User: The target is the MTTase N-terminal domain of tRNA-2-methylthio-N(6)-dimethylallyladenosine synthase from Citrifermentans bemidjiense, and the binder is a nanobody.

Target: KKLYLETFGCQMNVSDSEKIVTLMKGMGYQQTQDPVDADLVLLNTCSIRATAEQRVYGHLGKFKSIKKTKPGLIIGVGGCVAQQEGEKLLKKAPFVNLVFGTHNLHLLQGMVAAAEE

Starting nanobody: ELQLVESGGGLVQAGGSLTVSCAASGRTFSDYAMGWSRQAPGKERELVAVIGRRGSTFYADTVKGRFTISRDNAKNTLYLQMNSLKPEDTAMYYCAAIPAVGRPKVYWGQGTQVTVSG

Predicted complex (target, then binder):
Amino acid sequence: KKLYLETFGCQMNVSDSEKIVTLMKGMGYQQTQDPVDADLVLLNTCSIRATAEQRVYGHLGKFKSIKKTKPGLIIGVGGCVAQQEGEKLLKKAPFVNLVFGTHNLHLLQGMVAAAEE
Amino acid sequence: ELQLVESGGGLVQAGGSLTVSCAASGRTFSDYAMGWSRQAPGKERELVAVIGRRGSTFYADTVKGRFTISRDNAKNTLYLQMNSLKPEDTAMYYCAAIPAVGRPKVYWGQGTQVTVSG
Repeated sequence: KKLYLETFGCQMNVSDSEKIVTLMKGMGYQQTQDPVDADLVLLNTCSIRATAEQRVYGHLGKFKSIKKTKPGLIIGVGGCVAQQEGEKLLKKAPFVNLVFGTHNLHLLQGMVAAAEE
Repeated sequence: ELQLVESGGGLVQAGGSLTVSCAASGRTFSDYAMGWSRQAPGKERELVAVIGRRGSTFYADTVKGRFTISRDNAKNTLYLQMNSLKPEDTAMYYCAAIPAVGRPKVYWGQGTQVTVSG
């Protein structure tokens, strides 16, 4: 199984991204640098807003296109902004399968397992 | 709103068995993936097991082969059968309801204490 992970922008998100990689390795995911190869794509969003928000929706549009040809693709968005604004994000991007925050990172493996079902 | 209440915790000797339960009320239980997490003193909360809406399961490596998660949608109840218990399994055990795709909110119970002696 392949994970594509994109991390936006601040140093605190790098630490969470390292935890995400470790958690997903425990489920048999290996990272890929190409989202077309992925079974799971995750965006880990930063609280720094203007540039990161524009990039987030750009990446989601790319993932939406991949999902059209690979319907089993699981798309997730995480981070502090996703935690607080997850419903707004899901209105704009209803194809997103999961939203996870810093408070629920330990559940990430369970969330992905449920989505794989 | 979903309310979760854990029960069945207690003191058990190493090598023993215990079943903890989680009763759900307020919303449709069958719409959620359900899970158990635990927190030992001085440690971060960790995932123990998850059961999906269609019955698929995931177990943390530390409990695999010893613990069994199950659900009864007719009774709105989640179970964790814990066998071959070890002192390191001592923790507060929390029930979690993981909502369907499209919502970030996770519902939590208040926990039930499991203590393994010996």

What is the site like?

Advisor: It is mostly helical, with nonpolar target residues such as M27, L90, L107 and M111 alongside charged ones such as K19, E87 and E117. Numbering is sequential along each chain and follows no antibody scheme. All structures and binding effects here are computed, so experiments might show something different.

User: Trial 1 makes the substitutions G52R and R54N in CDR2 and V101I in CDR3. What happens?

Advisor: Predicted binding is weaker, so the starting design remains the reference, meaning the best so far. Where glycine only grazed target E117, R52 makes a salt bridge with target E116 and hydrogen bonds to the nearby backbone. However, N54 gives up arginine's hydrogen bonds to E117, and binder R53 and G55 lose theirs too. I101, like valine, hardly reaches the target. The lost bonds may outweigh the new ones.

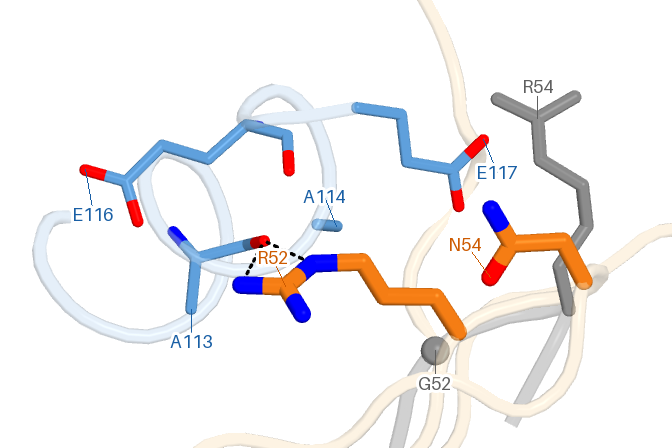
G52R and R54N near target A113, E116 and E117, with old side chains in gray, new ones in orange and target residues in blue. Throughout, dashed lines are the polar contacts of just the one model drawn; the description keeps to bonds found in a majority of the models.

User: What about G102N, in CDR3, for trial 2?

Advisor: The predicted effect is slightly positive, and G102N joins the reference. Glycine brushed target L90, while asparagine has no lasting contact, so the benefit is probably indirect. Binder I98, P99 and V101 now rest against target G110, M111 and L90 respectively, although binder P104 leaves target V99. Replacing a flexible glycine may favor a different loop shape.

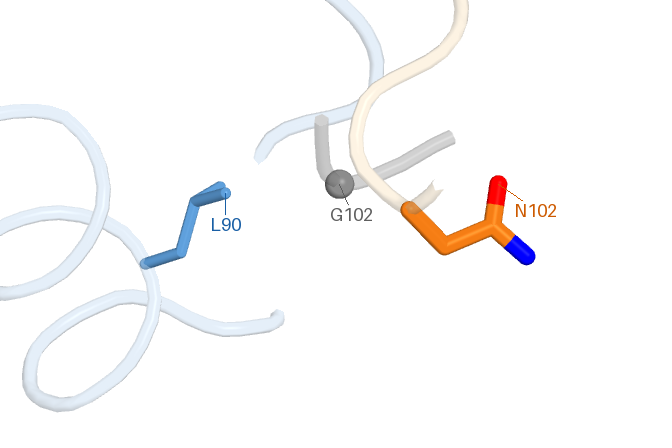
G102N beside target L90.

User: Trial 3 is S56G, in CDR2. How does it fare?

Advisor: It is expected to reduce affinity and is not kept. Serine packed against target E117 and hydrogen bonded to it through both side chain and backbone, whereas glycine retains only the backbone bond. A hydroxyl suits a glutamate partner, so its removal plausibly matters. Binder R45 and I98 also lose their packing on target H106 and G110.

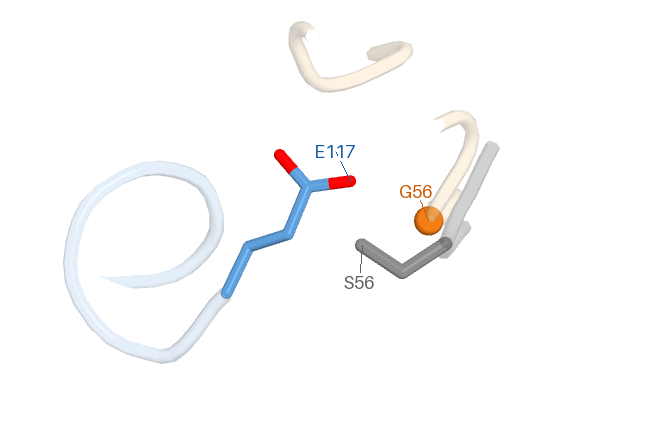
S56G beside target E117.

User: Trial 4 combines V50R, R53H, G55K and F58S, all in CDR2. What is predicted?

Advisor: This design is far less likely to bind, by the model, and the reference stands. Previously, binder V50 lay against target G110, F58 covered target M27, Q109 and A113, and the backbones of R53 and G55 bonded to target E117. The variant cannot be placed reliably, so its contacts are unknown. Swapping nonpolar packing residues for charged or polar ones is a possible cause.

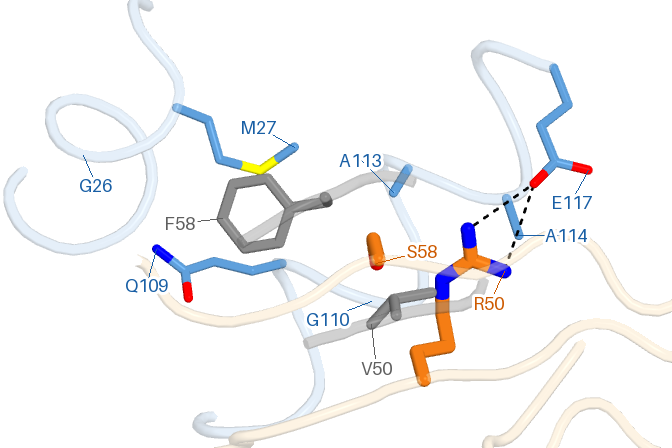
V50R and F58S with target M27, Q109, G110 and A113.

User: And F58W alone, in trial 5?

Advisor: It slightly outperforms the reference in silico and is carried forward. Tryptophan keeps phenylalanine's packing on target M27 and Q109, though not on A113, and the binder's framework residue L47 gains contact with target L107. A broad aromatic ring likely suits the flexible, nonpolar methionine.

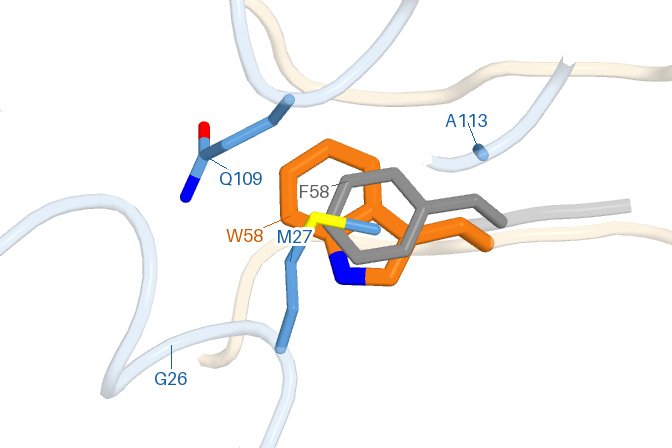
F58W near target M27, Q109 and A113.

User: Trial 6 brings R53N and S56R in CDR2, with V101M and V106L in CDR3. What follows?

Advisor: Predicted binding is much weaker, and all are discarded. N53 loses the backbone bond to target E117, and R56 lacks serine's side-chain bond to it. Binder V50 and W58 also come away from target G110 and M27. M101 reaches further than valine, adding target L89, V96 and V99 and a backbone bond with N97, while L106 still meets target L107. The CDR2 losses may dominate, but no substitution is isolated.

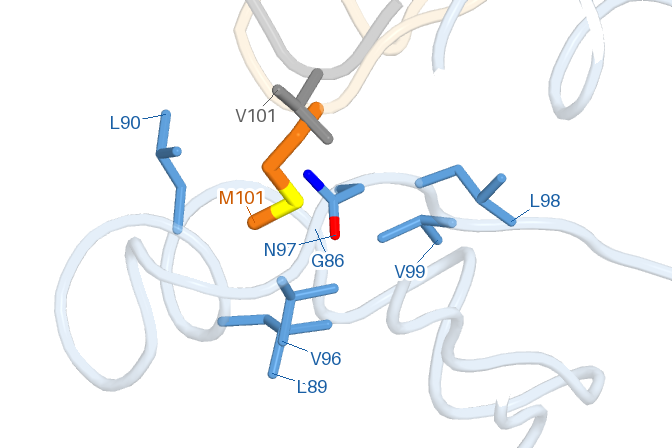
V101M among target L89, L90, V96, N97 and V99.

User: In trial 7, F29I in CDR1 accompanies V101R, P104L and V106A in CDR3. How does that compare?

Advisor: The set is expected to enhance affinity slightly, and it becomes the reference. Proline had no stable contact in the previous reference, but L104 settles against target G86, E87, L90 and V99, a largely nonpolar patch that should suit leucine. R101 keeps valine's packing on target L90 and N97 and adds hydrogen bonds to the target backbone at P94 and V96. A106 mostly withdraws from target L107, which binder P99 now contacts, and binder position 29 stays off the interface. The credit belongs to the group.

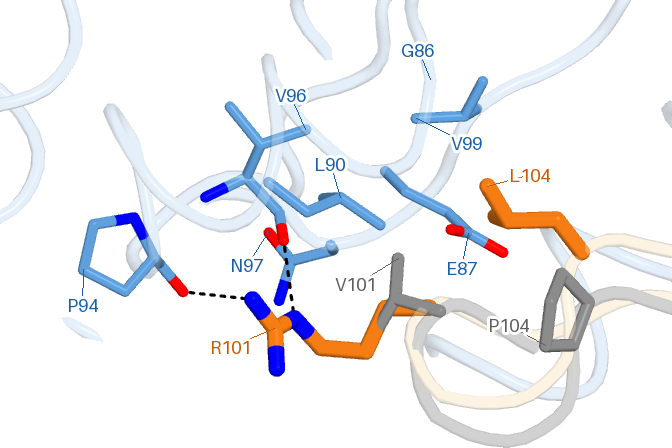
V101R and P104L with target E87, L90, P94, V96 and V99.

User: What do G52L, S56G, A100S and R103H do in trial 8?

Advisor: Predicted binding is about the same, so the reference holds. In CDR2, L52 adds packing on target A113, A114 and E117, while binder positions 53, 55 and 56 lose their hydrogen bonds to E117. The new packing may offset those losses. CDR3 positions 100 and 103 have no persistent contact before or after.

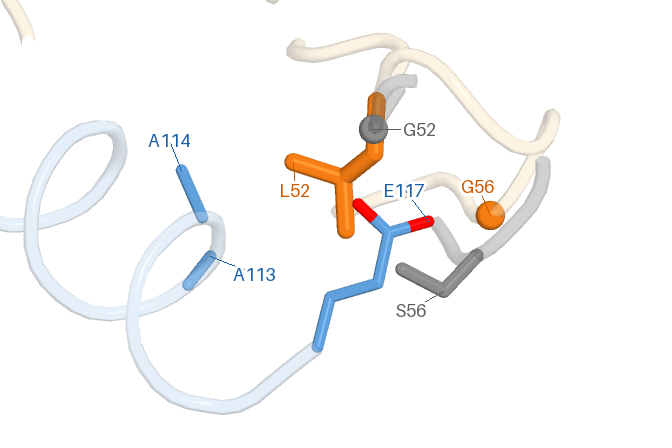
G52L and S56G near target A113, A114 and E117.

User: Trial 9 has G52T and R53N, plus A96M in CDR3. What is the outcome?

Advisor: The predicted effect is strongly negative, and nothing is kept. T52 gains a hydrogen bond to target E117, but binder N53 and G55 lose their backbone bonds to it, and binder L47 leaves target L107. M96, like alanine, only skims L107. R53N also appears in trial 6, which makes it suspect, though neither trial tests it alone.

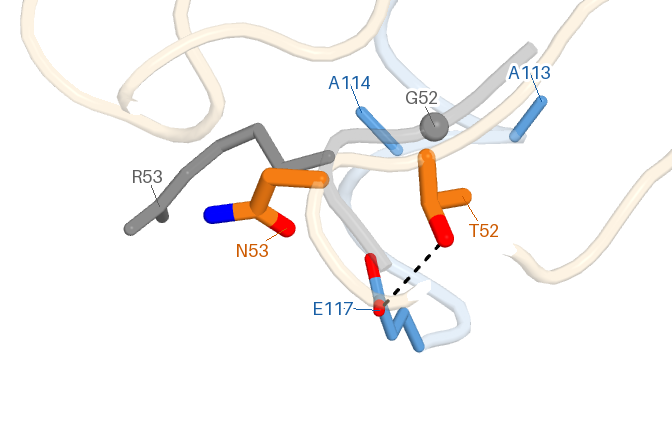
G52T and R53N near target A113, A114 and E117.

User: How does G52L do by itself, in trial 10?

Advisor: It performs on a par with the reference in silico and is not adopted. Leucine lies across target A113, A114 and E117, where glycine offered almost nothing, and binder I98 gains target L107. Meanwhile, binder R53 and R54 lose backbone bonds to E117. Covering the alanines appears to be an even trade for those bonds.

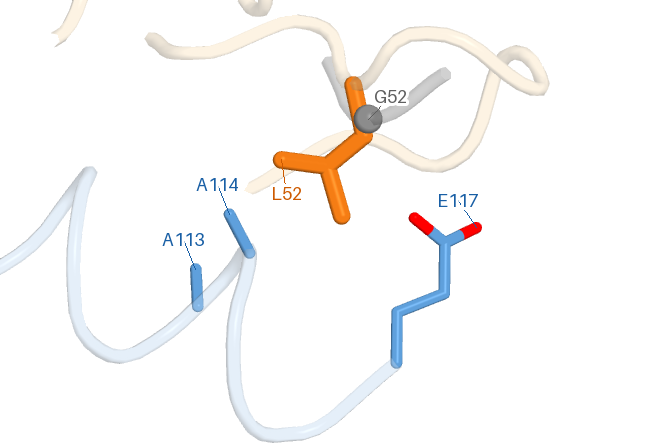
G52L beside target A113, A114 and E117.

User: Trial 11 makes S56G, A100S, R101T and A106S. What changes?

Advisor: The predicted effect is neutral, leaving the reference in place. T101 still packs against target L90 and N97 but lacks arginine's bonds to the target backbone. G56 keeps only its backbone bond to target E117, and binder E44 loses a salt bridge with target K19. S106 gains a hydrogen bond to target N104, and S100 stays out of contact. The contacts do not readily explain why these losses are tolerated.

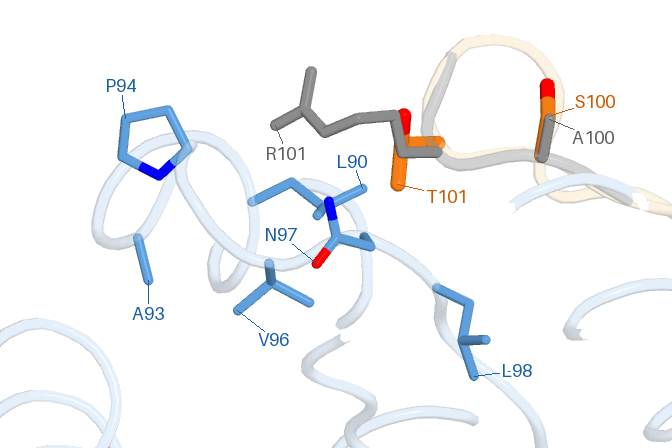
R101T and A100S with target L90, P94, V96 and N97.

User: And G52A, S56G and R103H in trial 12?

Advisor: The design underperforms by a wide margin in silico and is dropped. Unlike arginine, H103 engages the target, bonding to its backbone at V99, G101 and N104 and packing against its F100, L107 and M111. A52 adds packing on target A114 and E117. Against that, serine's side-chain bond and binder R53's backbone bond to E117 disappear. Trial 8 tolerates R103H without these contacts, so the cost may lie in a rearranged interface, but the cause is unclear. Extra contacts need not improve a prediction.

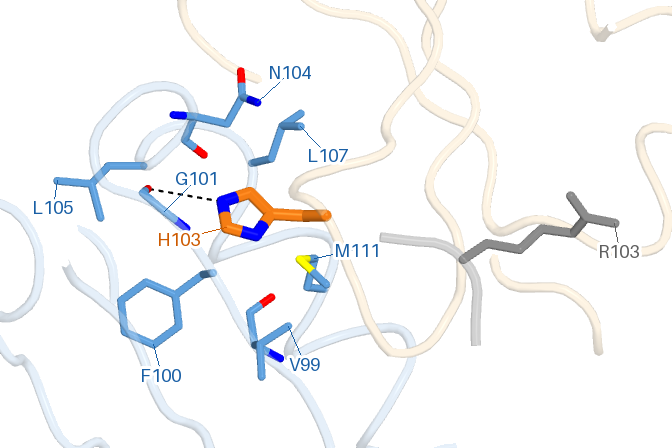
R103H near target V99, F100, N104, L107 and M111, with the old binder laid onto the new pose.

User: Trial 13 spans the CDRs with A33F, G55R, W58L and P99I. What is the result?

Advisor: It is expected to reduce affinity greatly, so the reference is unchanged. The binder shifts on the target. F33 reaches target A113, A114 and E117, where alanine just brushed A114, but R55 loses the bond to E117. L58 keeps target Q109 and loses M27, and I99 abandons proline's packing on target L107 and M111. Losing that nonpolar contact may be costly, though any of the substitutions could drive the shift.

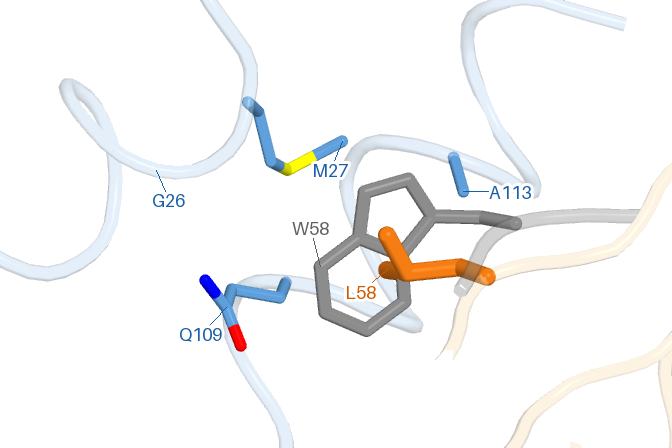
W58L near target M27, Q109 and A113.

User: What about G52L, A100S and N102R, in trial 14?

Advisor: Predicted binding is slightly stronger, making this the new reference. L52 again covers target A113, A114 and E117, and binder I98 gains target L107, while binder R53, R54 and G55 lose backbone bonds to E117. CDR3 positions 100 and 102 make no lasting contact before or after. Since G52L alone is neutral, they may help indirectly, in a way the contacts do not reveal.

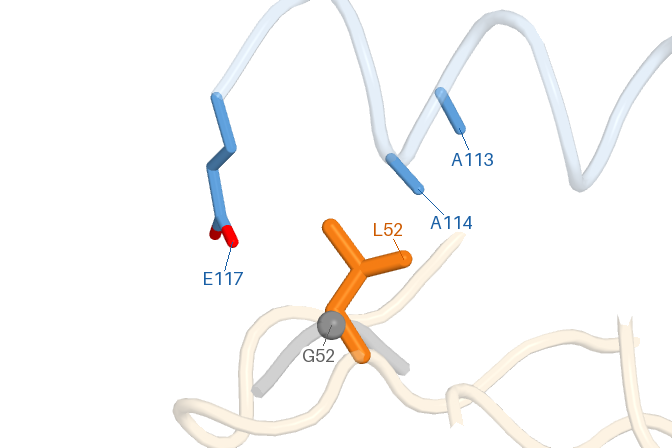
G52L with target A113, A114 and E117.

User: Trial 15 is L104H, in CDR3. How does it compare?

Advisor: Expected affinity is essentially unchanged, and leucine stays. Histidine retains the packing on target E87 and L90 but not on G86 and V99, while binder R101 gains a bond to the backbone of L90. The position seems to accept a polar ring as well as an aliphatic side chain.

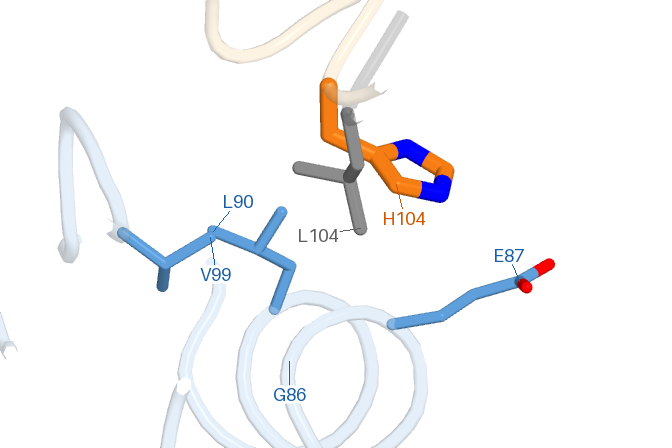
L104H among target G86, E87, L90 and V99.

User: What does R101Y do in trial 16?

Advisor: It makes the design less likely to bind, by the model, so arginine remains. Tyrosine rests on target L90 and N97 but loses the hydrogen bonds to the target backbone at P94 and V96. Arginine's long reach and donor groups probably suit those carbonyls. Yet threonine also lacks these bonds and is tolerated in trial 11's combination, so the bulky ring may be part of the problem.

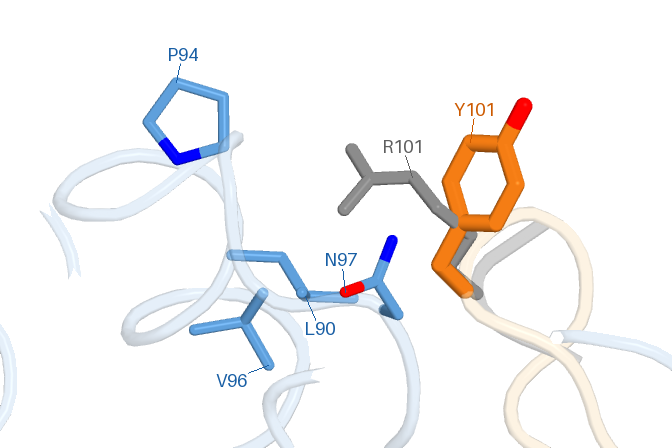
R101Y near target L90, P94, V96 and N97.

User: Trial 17 combines R101Y with W58N and the CDR3 substitution A97F. What happens?

Advisor: Predicted binding is far weaker, and the reference stands. N58 loses tryptophan's packing on target M27 and Q109, Y101 only grazes target L90 and N97, and F97 lacks even alanine's faint contact with target L107. Binder L47, I98 and W108 also lose packing. The drop is larger than with R101Y alone, suggesting that W58N, A97F or both add harm.

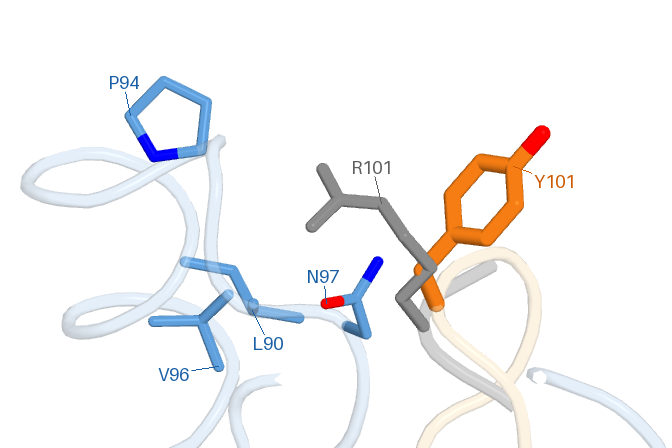
R101Y with target L90, P94, V96 and N97.

User: Which design is best overall?

Advisor: It is the trial 14 design, which differs from the start by F29I, G52L, F58W, A100S, V101R, G102R, P104L and V106A. Each accepted step is slight, yet together they give much stronger predicted binding, with a confidently modelled interface.

Final nanobody: ELQLVESGGGLVQAGGSLTVSCAASGRTISDYAMGWSRQAPGKERELVAVILRRGSTWYADTVKGRFTISRDNAKNTLYLQMNSLKPEDTAMYYCAAIPSRRRLKAYWGQGTQVTVSG

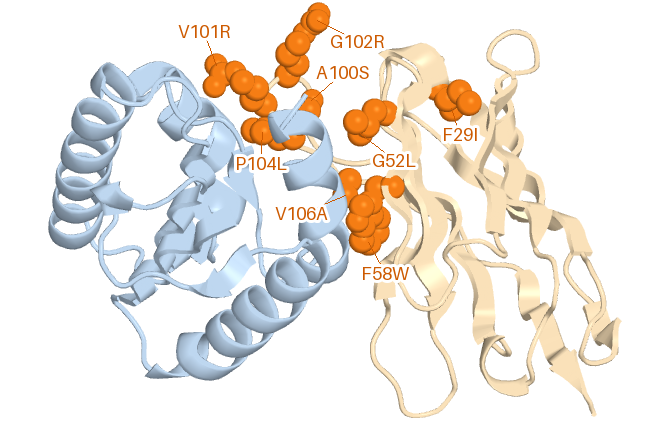
The final complex, with the target in pale blue, the binder in pale orange and side chains that differ from the start as orange spheres.

User: What does this target want from a binder?

Advisor: The predictions favor nonpolar cover over target L107, G110 and M111, supplied mainly by binder I98 and P99 with L47, A96 and W108. The framework also contributes R45 against target H106 and an acidic E44 opposite target K19.

In CDR2, they favor a large aromatic at 58 against target M27 and Q109, and a small hydrogen bond donor at 56 for target E117, although some combinations tolerate glycine there. Leucine at 52 fits over target A113 and A114 but brings no gain alone. In CDR3, they favor arginine at 101, reaching the target backbone at P94 and V96, together with leucine or histidine at 104 against target E87 and L90.

They disfavor tyrosine at binder position 101 and S56G on its own. Combinations that remove the aromatic at 58 or replace binder R53 or P99 also fare poorly, though individual blame is uncertain. New contacts are best weighed against the ones they displace.